The target is a flavodoxin-like fold domain-containing protein from Odoribacteraceae. Its binding site combines a hydrophobic helical face with the edge of a neighboring strand, bordered by charged residues. The starting binder is a 66-residue minibinder with two helices.

Target sequence: MHTSFKDKDGVRSKHLIILAHPDPESLSVAYKDEVVKLTQKAGSEAIVRDLYNIGFHPVLSGEDFAAFKEGKVPADIKLEQDYIRCADLITFIYPIWWAGMPAMMKGYIDRVFSRGFAYDIVGLGEIKKLLTGKRVVVLNNFGMTYDEYEQSGMLDALKRTSDTGIFEFCGMEVEAHHFFGRMDKASREECCGHVRMLGFLYEKFLPAR

Starting binder sequence: GLSPRERDKRRRWRALKRKEDKVDGAATKVSGALGGMDDEEADRVIDKFRRAHNKILARMDAVKRE

The predicted pose of the binder on its target:
Amino acid sequence: MHTSFKDKDGVRSKHLIILAHPDPESLSVAYKDEVVKLTQKAGSEAIVRDLYNIGFHPVLSGEDFAAFKEGKVPADIKLEQDYIRCADLITFIYPIWWAGMPAMMKGYIDRVFSRGFAYDIVGLGEIKKLLTGKRVVVLNNFGMTYDEYEQSGMLDALKRTSDTGIFEFCGMEVEAHHFFGRMDKASREECCGHVRMLGFLYEKFLPAR
Amino acid sequence: GLSPRERDKRRRWRALKRKEDKVDGAATKVSGALGGMDDEEADRVIDKFRRAHNKILARMDAVKRE
Repeated sequence: MHTSFKDKDGVRSKHLIILAHPDPESLSVAYKDEVVKLTQKAGSEAIVRDLYNIGFHPVLSGEDFAAFKEGKVPADIKLEQDYIRCADLITFIYPIWWAGMPAMMKGYIDRVFSRGFAYDIVGLGEIKKLLTGKRVVVLNNFGMTYDEYEQSGMLDALKRTSDTGIFEFCGMEVEAHHFFGRMDKASREECCGHVRMLGFLYEKFLPAR
Repeated sequence: GLSPRERDKRRRWRALKRKEDKVDGAATKVSGALGGMDDEEADRVIDKFRRAHNKILARMDAVKRE
């Protein structure tokens, strides 16, 4: 259930930031830097998983499947699951490539959001949601304009395949999904504007100091 | 399941959430333009969104407390 308006007084919250972009000078990285600054200013701990930089392996393999069958979790997957377990708020930052997540981010979902951690199947095939209580924010950027994606139904489709189909399926609460269009032709000045607006958009998710 | 009262609260909360999403969408549509504004002008634009957003959040909180 939704409790997006509450935060824990006197408890240092943890904000996990999962980033997928190969270029350290990208707008996605600029968004990550700003979210970290906002988190720290609010007195919360920011933890960044820069998937390209850490060399996260994005392919769910036969070895992964075999380990899961034996009740084991590969060490790289378990590490990411531990970060998620400890987090109160999780921000996913990635560009829209080919109407969806980059392979790196999708592979993170494929491998880390495993049965027994993110969801389970119980009884007569009933889905049990294992990530209840986790709040999610998604930050996307793309080359098309916001209006083009909205009018075509693409924004709704993106929310359906990520927010509904992944995060809410696992019991997470998507607090917001922010879409920043026209990034292919954005000037440096425009990029600064986007980063500044992020400060406003994040006010409600961070504890008051 | 949910009682009729709880279903009504959820429905009203979801309607308010959609209004919040529209405010946020409008903000992201104009966010690039902030880069061309001086600080005072940019702050006025952000304050308009903040006021609209905070009114919706207050109503969402009130629904939750019912």

All structures and binding effects described here are computed rather than measured. Each mutant is built on, and compared with, the best design so far, called the incumbent.

The first mutation is D24→N, in the binder's first helix, where aspartate rests against target H178 and L201. D24→N is predicted to strengthen binding, and the mutant becomes the incumbent. Asparagine keeps both neighbors, so the gain probably comes from removing a charge that is costly to bury beside a leucine.

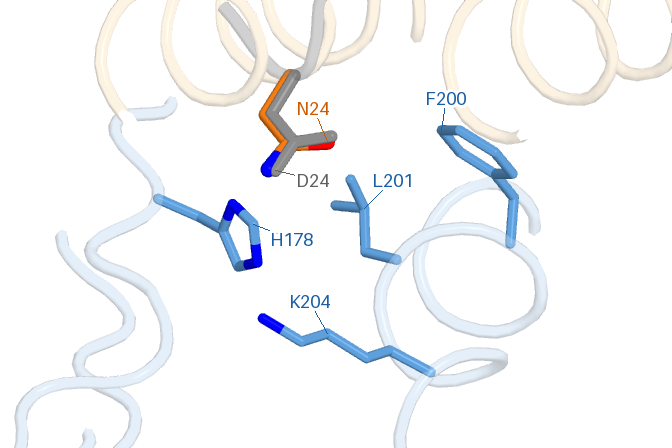
D24→N beside target H178, F200, L201 and K204, with the old side chain gray, the new one orange and target residues blue. Dashes in these pictures mark polar contacts in a single prediction; only those that persist from model to model count as bonds in the text.

E20→D and K29→I alter two charges in the first helix. E20 forms a salt bridge with target K204, while K29 lies against target Y146 and pairs with D147. When both are applied, modelled binding weakens sharply, and the incumbent stays. No reliable bound arrangement emerges. Shortening one side chain and neutralizing the other may break both salt bridges, though their effects cannot be separated.

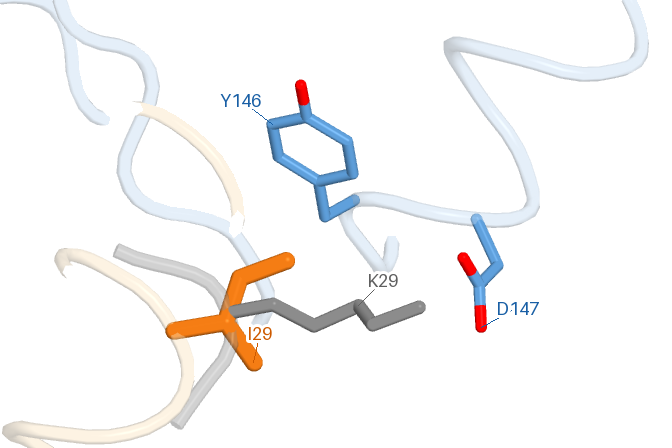
K29→I overlaid on the incumbent's pose, near target Y146 and D147.

In the second helix, D43→E changes a salt-bridge partner of target R196, and H53→K changes a neighbor of target F200. The pair is computed to be unfavorable for binding and is dropped. K53 still touches F200, but E43 has no stable partner, and binder D21 loses a salt bridge to target K159. New backbone hydrogen bonds from binder L34 and M37 to R196 apparently do not compensate.

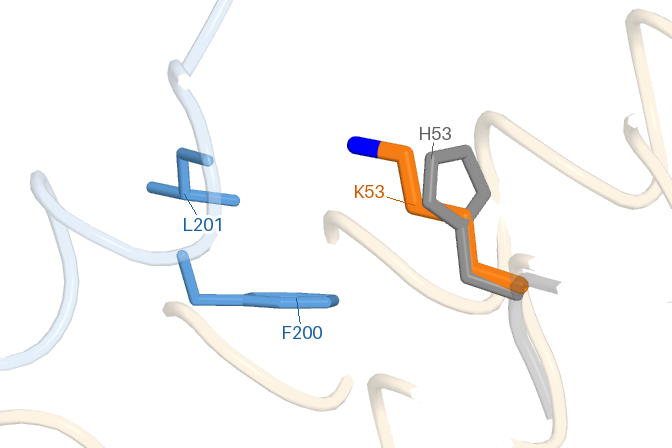
H53→K with target F200 and L201.

S31→M replaces a serine that hydrogen-bonds to target H194 and nestles against it and M197. The mutation makes for a far worse predicted binder, so serine stays. The mutant cannot be placed on the target with confidence. Methionine lacks the hydroxyl and is probably too long for such a close approach.

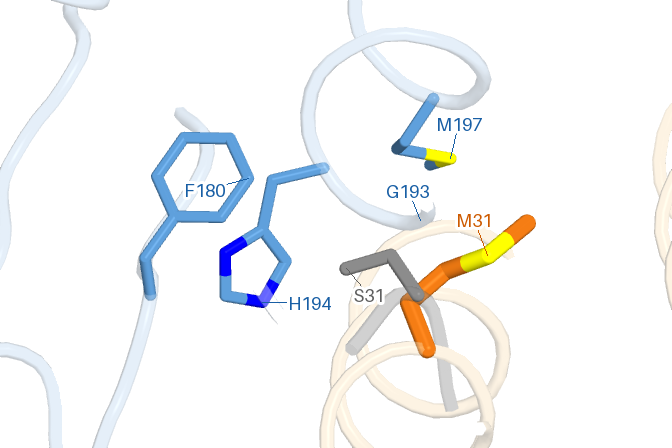
S31→M among target F180, G193, H194 and M197.

D61→E lengthens an acidic residue late in the second helix that has no lasting target contact. The mutant's predicted affinity stays about level with the incumbent, which is retained. Glutamate finds no partner either, which likely explains the indifference.

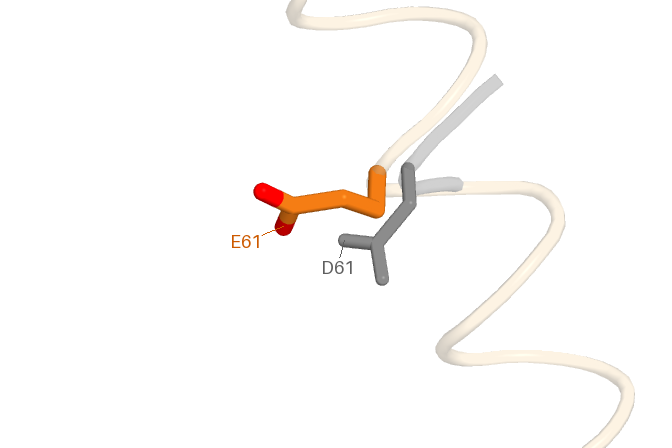
D61→E, with no target residue near enough to draw.

G25→A and A27→V enlarge two small residues in the first helix, where G25 grazes target Y146 and A27 sits on target M197. Together they are expected to lower affinity greatly, and the mutant is discarded. A25 now rests on Y146, and V27 reaches target M197, F200 and L201. Binder N24 loses L201, while binder I46 replaces F49 against M197. The added bulk may disrupt neighboring packing even as it creates contacts.

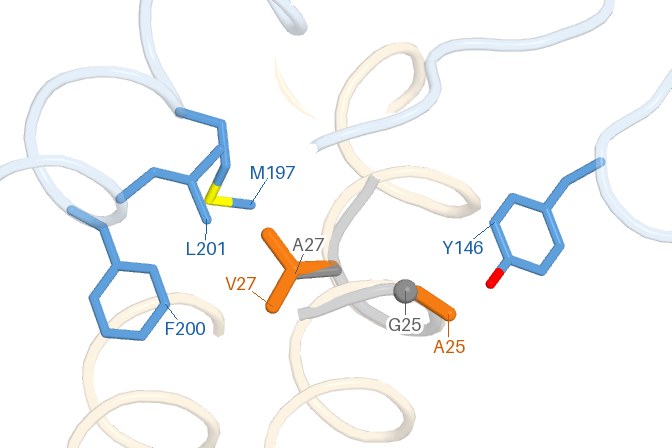
G25→A and A27→V with target Y146, M197, F200 and L201.

G32→Y and R50→W put an aromatic residue in each helix. The G32 backbone hydrogen-bonds to target H194, and R50 lies across target F200 while pairing with E203. These mutations severely weaken predicted binding and are not kept. No dependable complex results. Tyrosine may not fit where glycine approaches the target, and tryptophan cannot form the salt bridge, so either could be responsible.

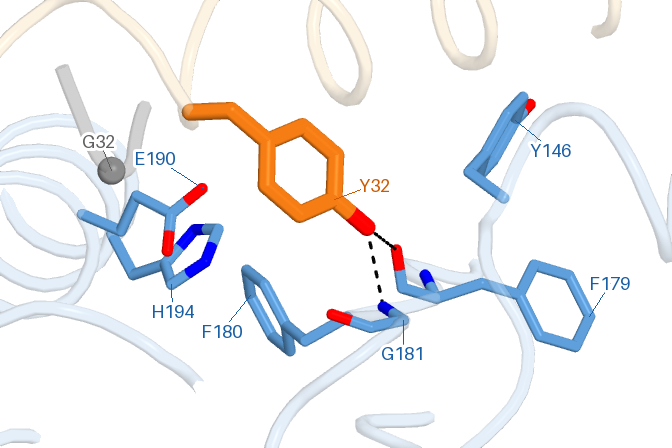
G32→Y near target Y146, F179, F180, E190 and H194.

H53→R and K55→P both fall in the second helix, where H53 touches target F200 and K55 has no consistent target partner. With both applied, binding should strengthen according to the prediction, and this mutant becomes the incumbent, carrying D24→N along. R53 retains the F200 contact, hydrogen-bonds to the backbone of target F200 and L201, and forms a salt bridge with E203. Target R196 exchanges its bridge to binder D43 for hydrogen bonds to the backbone of binder L34 and M37. Arginine's long reach and multiple hydrogen-bond donors plausibly explain the gain. However, P55, though it does not engage the target, could contribute by bending the helix.

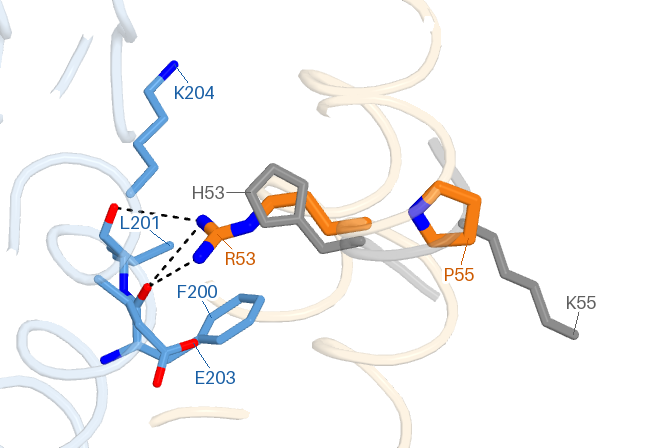
H53→R and K55→P with target F200, L201, E203 and K204.

E40→D shortens a second-helix residue that makes no persistent contact with the target. It is computed to be roughly neutral for binding and is not adopted. Aspartate keeps the charge and likewise stays out of the interface, so it probably changes little.

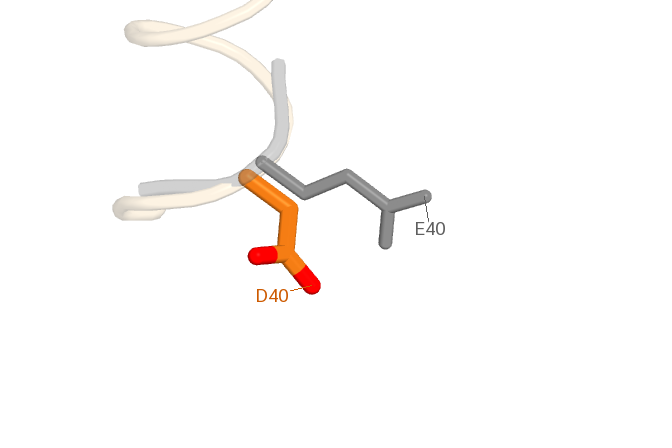
E40→D, with no target residue within drawing range.

T28→K and G32→K introduce lysines one helical turn apart. T28 hydrogen-bonds to the strand backbone at target F179 and touches F180, while the G32 backbone bonds to target H194. The pair makes for a much poorer modelled binder, and the incumbent stands. The mutant's placement is uncertain. Long, charged side chains probably crowd this closely fitted stretch, and the threonine hydroxyl is lost as well.

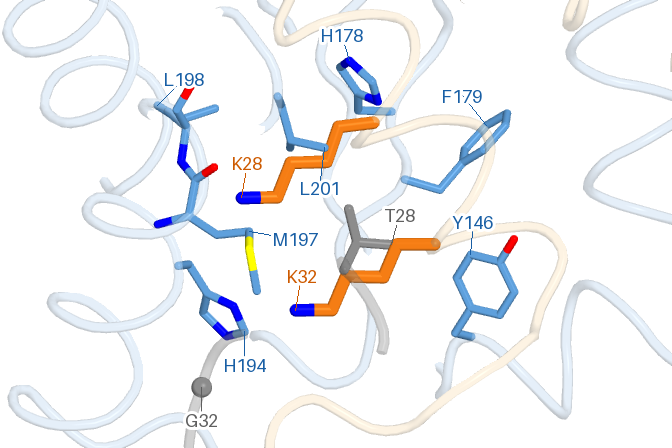
T28→K and G32→K overlaid on the incumbent's pose, near target Y146, H178, F179, H194 and M197.

R53→Q and L57→S change the arginine that engages target F200, L201 and E203 and the leucine that leans on target K204. Predicted affinity sinks far below that of the incumbent, which is kept. No trustworthy binding mode is found. Glutamine gives up charge and reach, and serine gives up hydrophobic surface, which together may release this end of the helix.

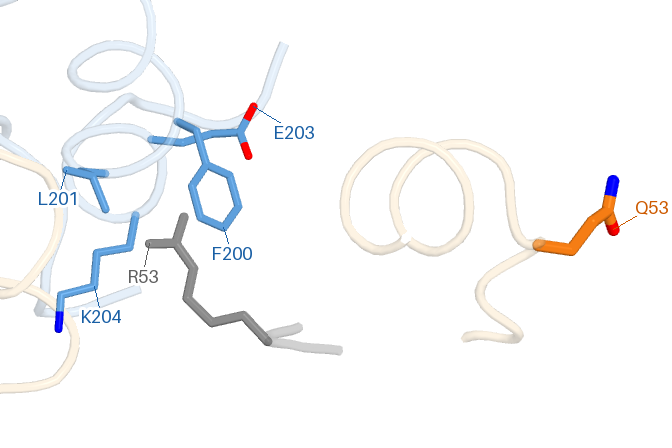
R53→Q overlaid on the incumbent's pose, with target F200, L201, E203 and K204.

L34→Y replaces a leucine that fits against target G193, R196 and M197 and bonds to R196 through its backbone. The mutation is expected to lower affinity, so leucine remains. Tyrosine keeps the R196 and M197 interactions but loses G193. Binder G36 gains a backbone hydrogen bond to target E189, and binder I46 again displaces F49 at M197. The flat ring seems to suit this spot less well than a branched aliphatic chain.

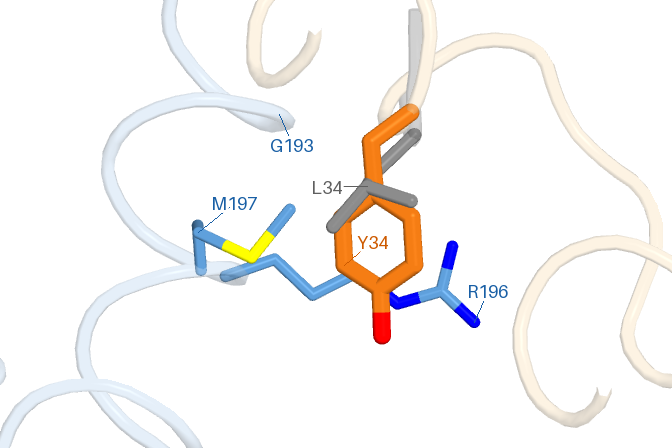
L34→Y against target G193, R196 and M197.

G25→A, now alone, adds a methyl group where glycine only brushes target Y146. It leaves predicted binding essentially as is and is not carried forward. Alanine settles against Y146 and binder D43 regains target R196, but the L34 and M37 backbone bonds to R196 disappear, as does the bridge from R53 to target E203. These shifts may cancel. The result points to A27→V, alone or in combination, as the source of the earlier large loss, although the incumbent has changed since.

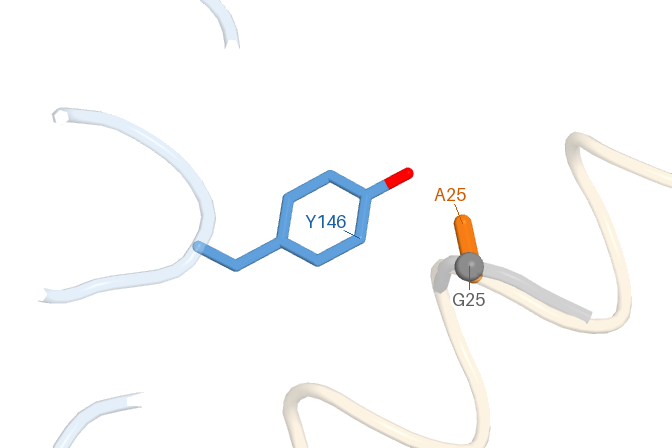
G25→A beside target Y146.

T28→Q and K29→R lengthen adjacent residues, the first touching target F179 and F180, the second Y146 and D147. When both are applied, computed binding weakens, and the mutant is set aside. Q28 keeps the F179 hydrogen bond but trades F180 for target Y146 and H178. R29 keeps lysine's partners and adds a salt bridge to target E150. Elsewhere, binder W13 meets target E173, and contacts with R196 and E203 shift as they do with G25→A. Threonine's compact fit on F180 may be worth more than the added contacts, but neither mutation is tested alone.

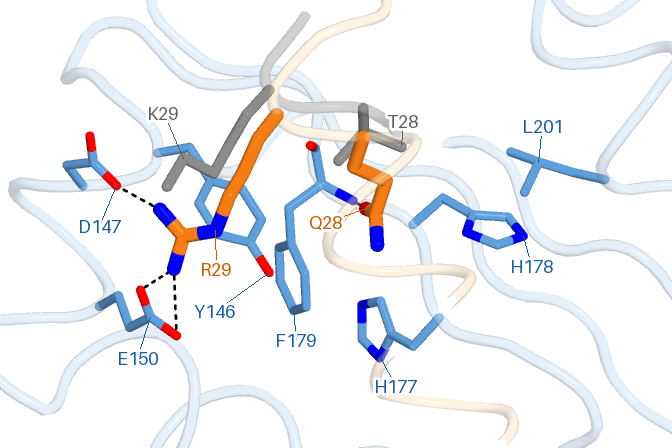
T28→Q and K29→R with target Y146, D147, E150, H178 and F179.

M37→L lies in the loop between the binder's helices, where the backbone hydrogen-bonds to target R196. It is predicted to be about neutral, and methionine is retained. Leucine makes the same bond, as is reasonable for an interaction that does not use the side chain.

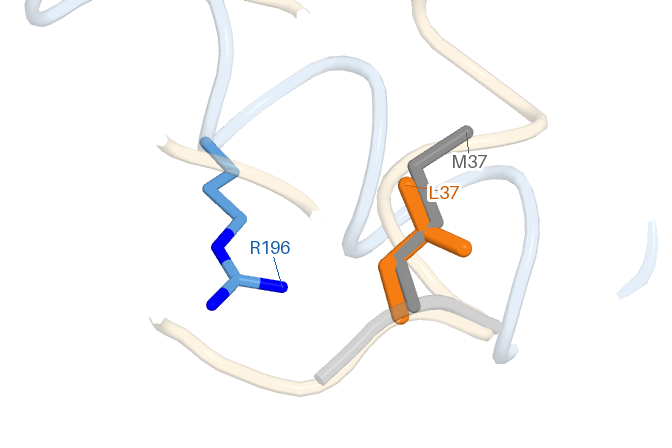
M37→L near target R196.

G25→A and E40→D are next combined, changing the glycine that skims target Y146 and a glutamate outside the interface. They make for a virtually unchanged predicted binder, and the incumbent holds. A25 contacts Y146, D40 stays unengaged, and target R196 switches from the binder's L34 and M37 backbone to D43. This agrees with each mutation's neutrality alone.

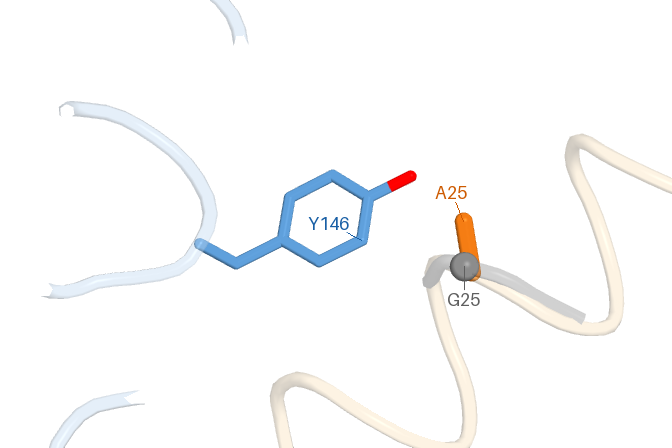
G25→A in the double mutant, next to target Y146.

S31→P and K64→A replace the serine that meets target H194 and M197 and a lysine that scarcely reaches target E173. Modelled affinity falls far below the incumbent's, and neither is kept. The complex has no well-defined geometry. Proline is the likelier cause, since it removes the hydroxyl and may distort the helix within the interface, though K64→A is not excluded.

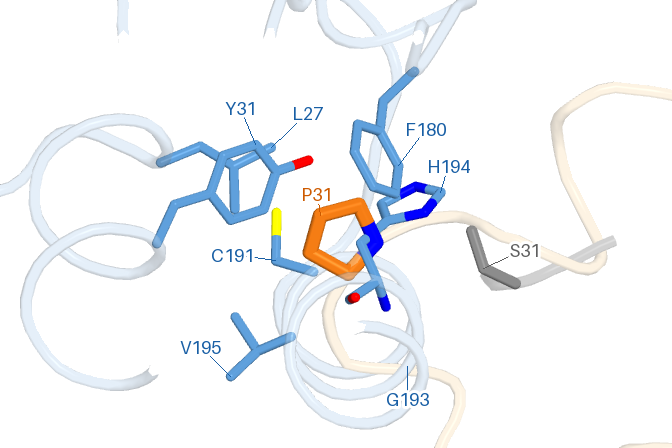
S31→P overlaid on the incumbent's pose, near target F180, C191, G193, H194 and V195.

The best design carries D24→N, H53→R and K55→P. It is predicted to bind far better than the starting binder, with a confidently modelled interface.

Final binder sequence: GLSPRERDKRRRWRALKRKEDKVNGAATKVSGALGGMDDEEADRVIDKFRRARNPILARMDAVKRE

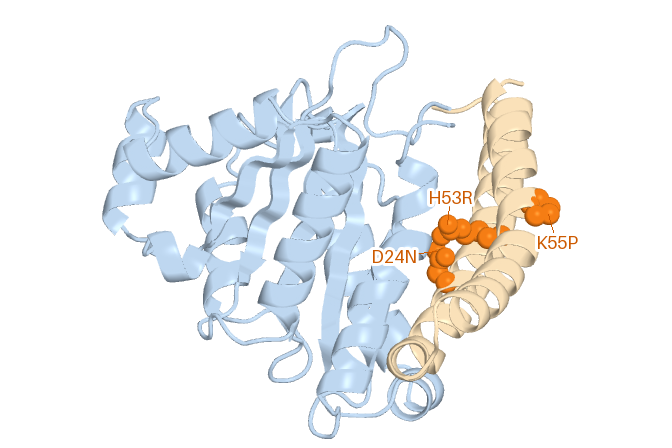
The final complex, with the target pale blue, the binder pale orange and the side chains from D24→N, H53→R and K55→P as orange spheres.

The predictions favor a binder that covers target M197 and F200 with closely fitted hydrophobic side chains, here A27, L34, I46 and F49. Along the first helix they favor compact residues: neutral N24 beside target H178 and L201, T28 bonding to the strand at F179, and S31 and G32 meeting H194. On the second helix they favor long, positive side chains, R50 and R53, that lie on target F200 and reach E203, with L57 against target K204. Salt bridges line the rim, joining binder E20, D21, K29 and D39 to target K204, K159, D147 and R196, respectively.

Conservative changes at binder positions 25, 37, 40 and 61 make little predicted difference. The models disfavor added bulk at 31 and 34 and, on the evidence of paired mutations, at 27, 28 and 32. Paired mutations also argue against proline at 31 and against giving up reach, charge or hydrophobic surface at 20, 29, 53 and 57. Overall, the predictions favor preserving the first helix's close fit over adding contacts there with larger side chains.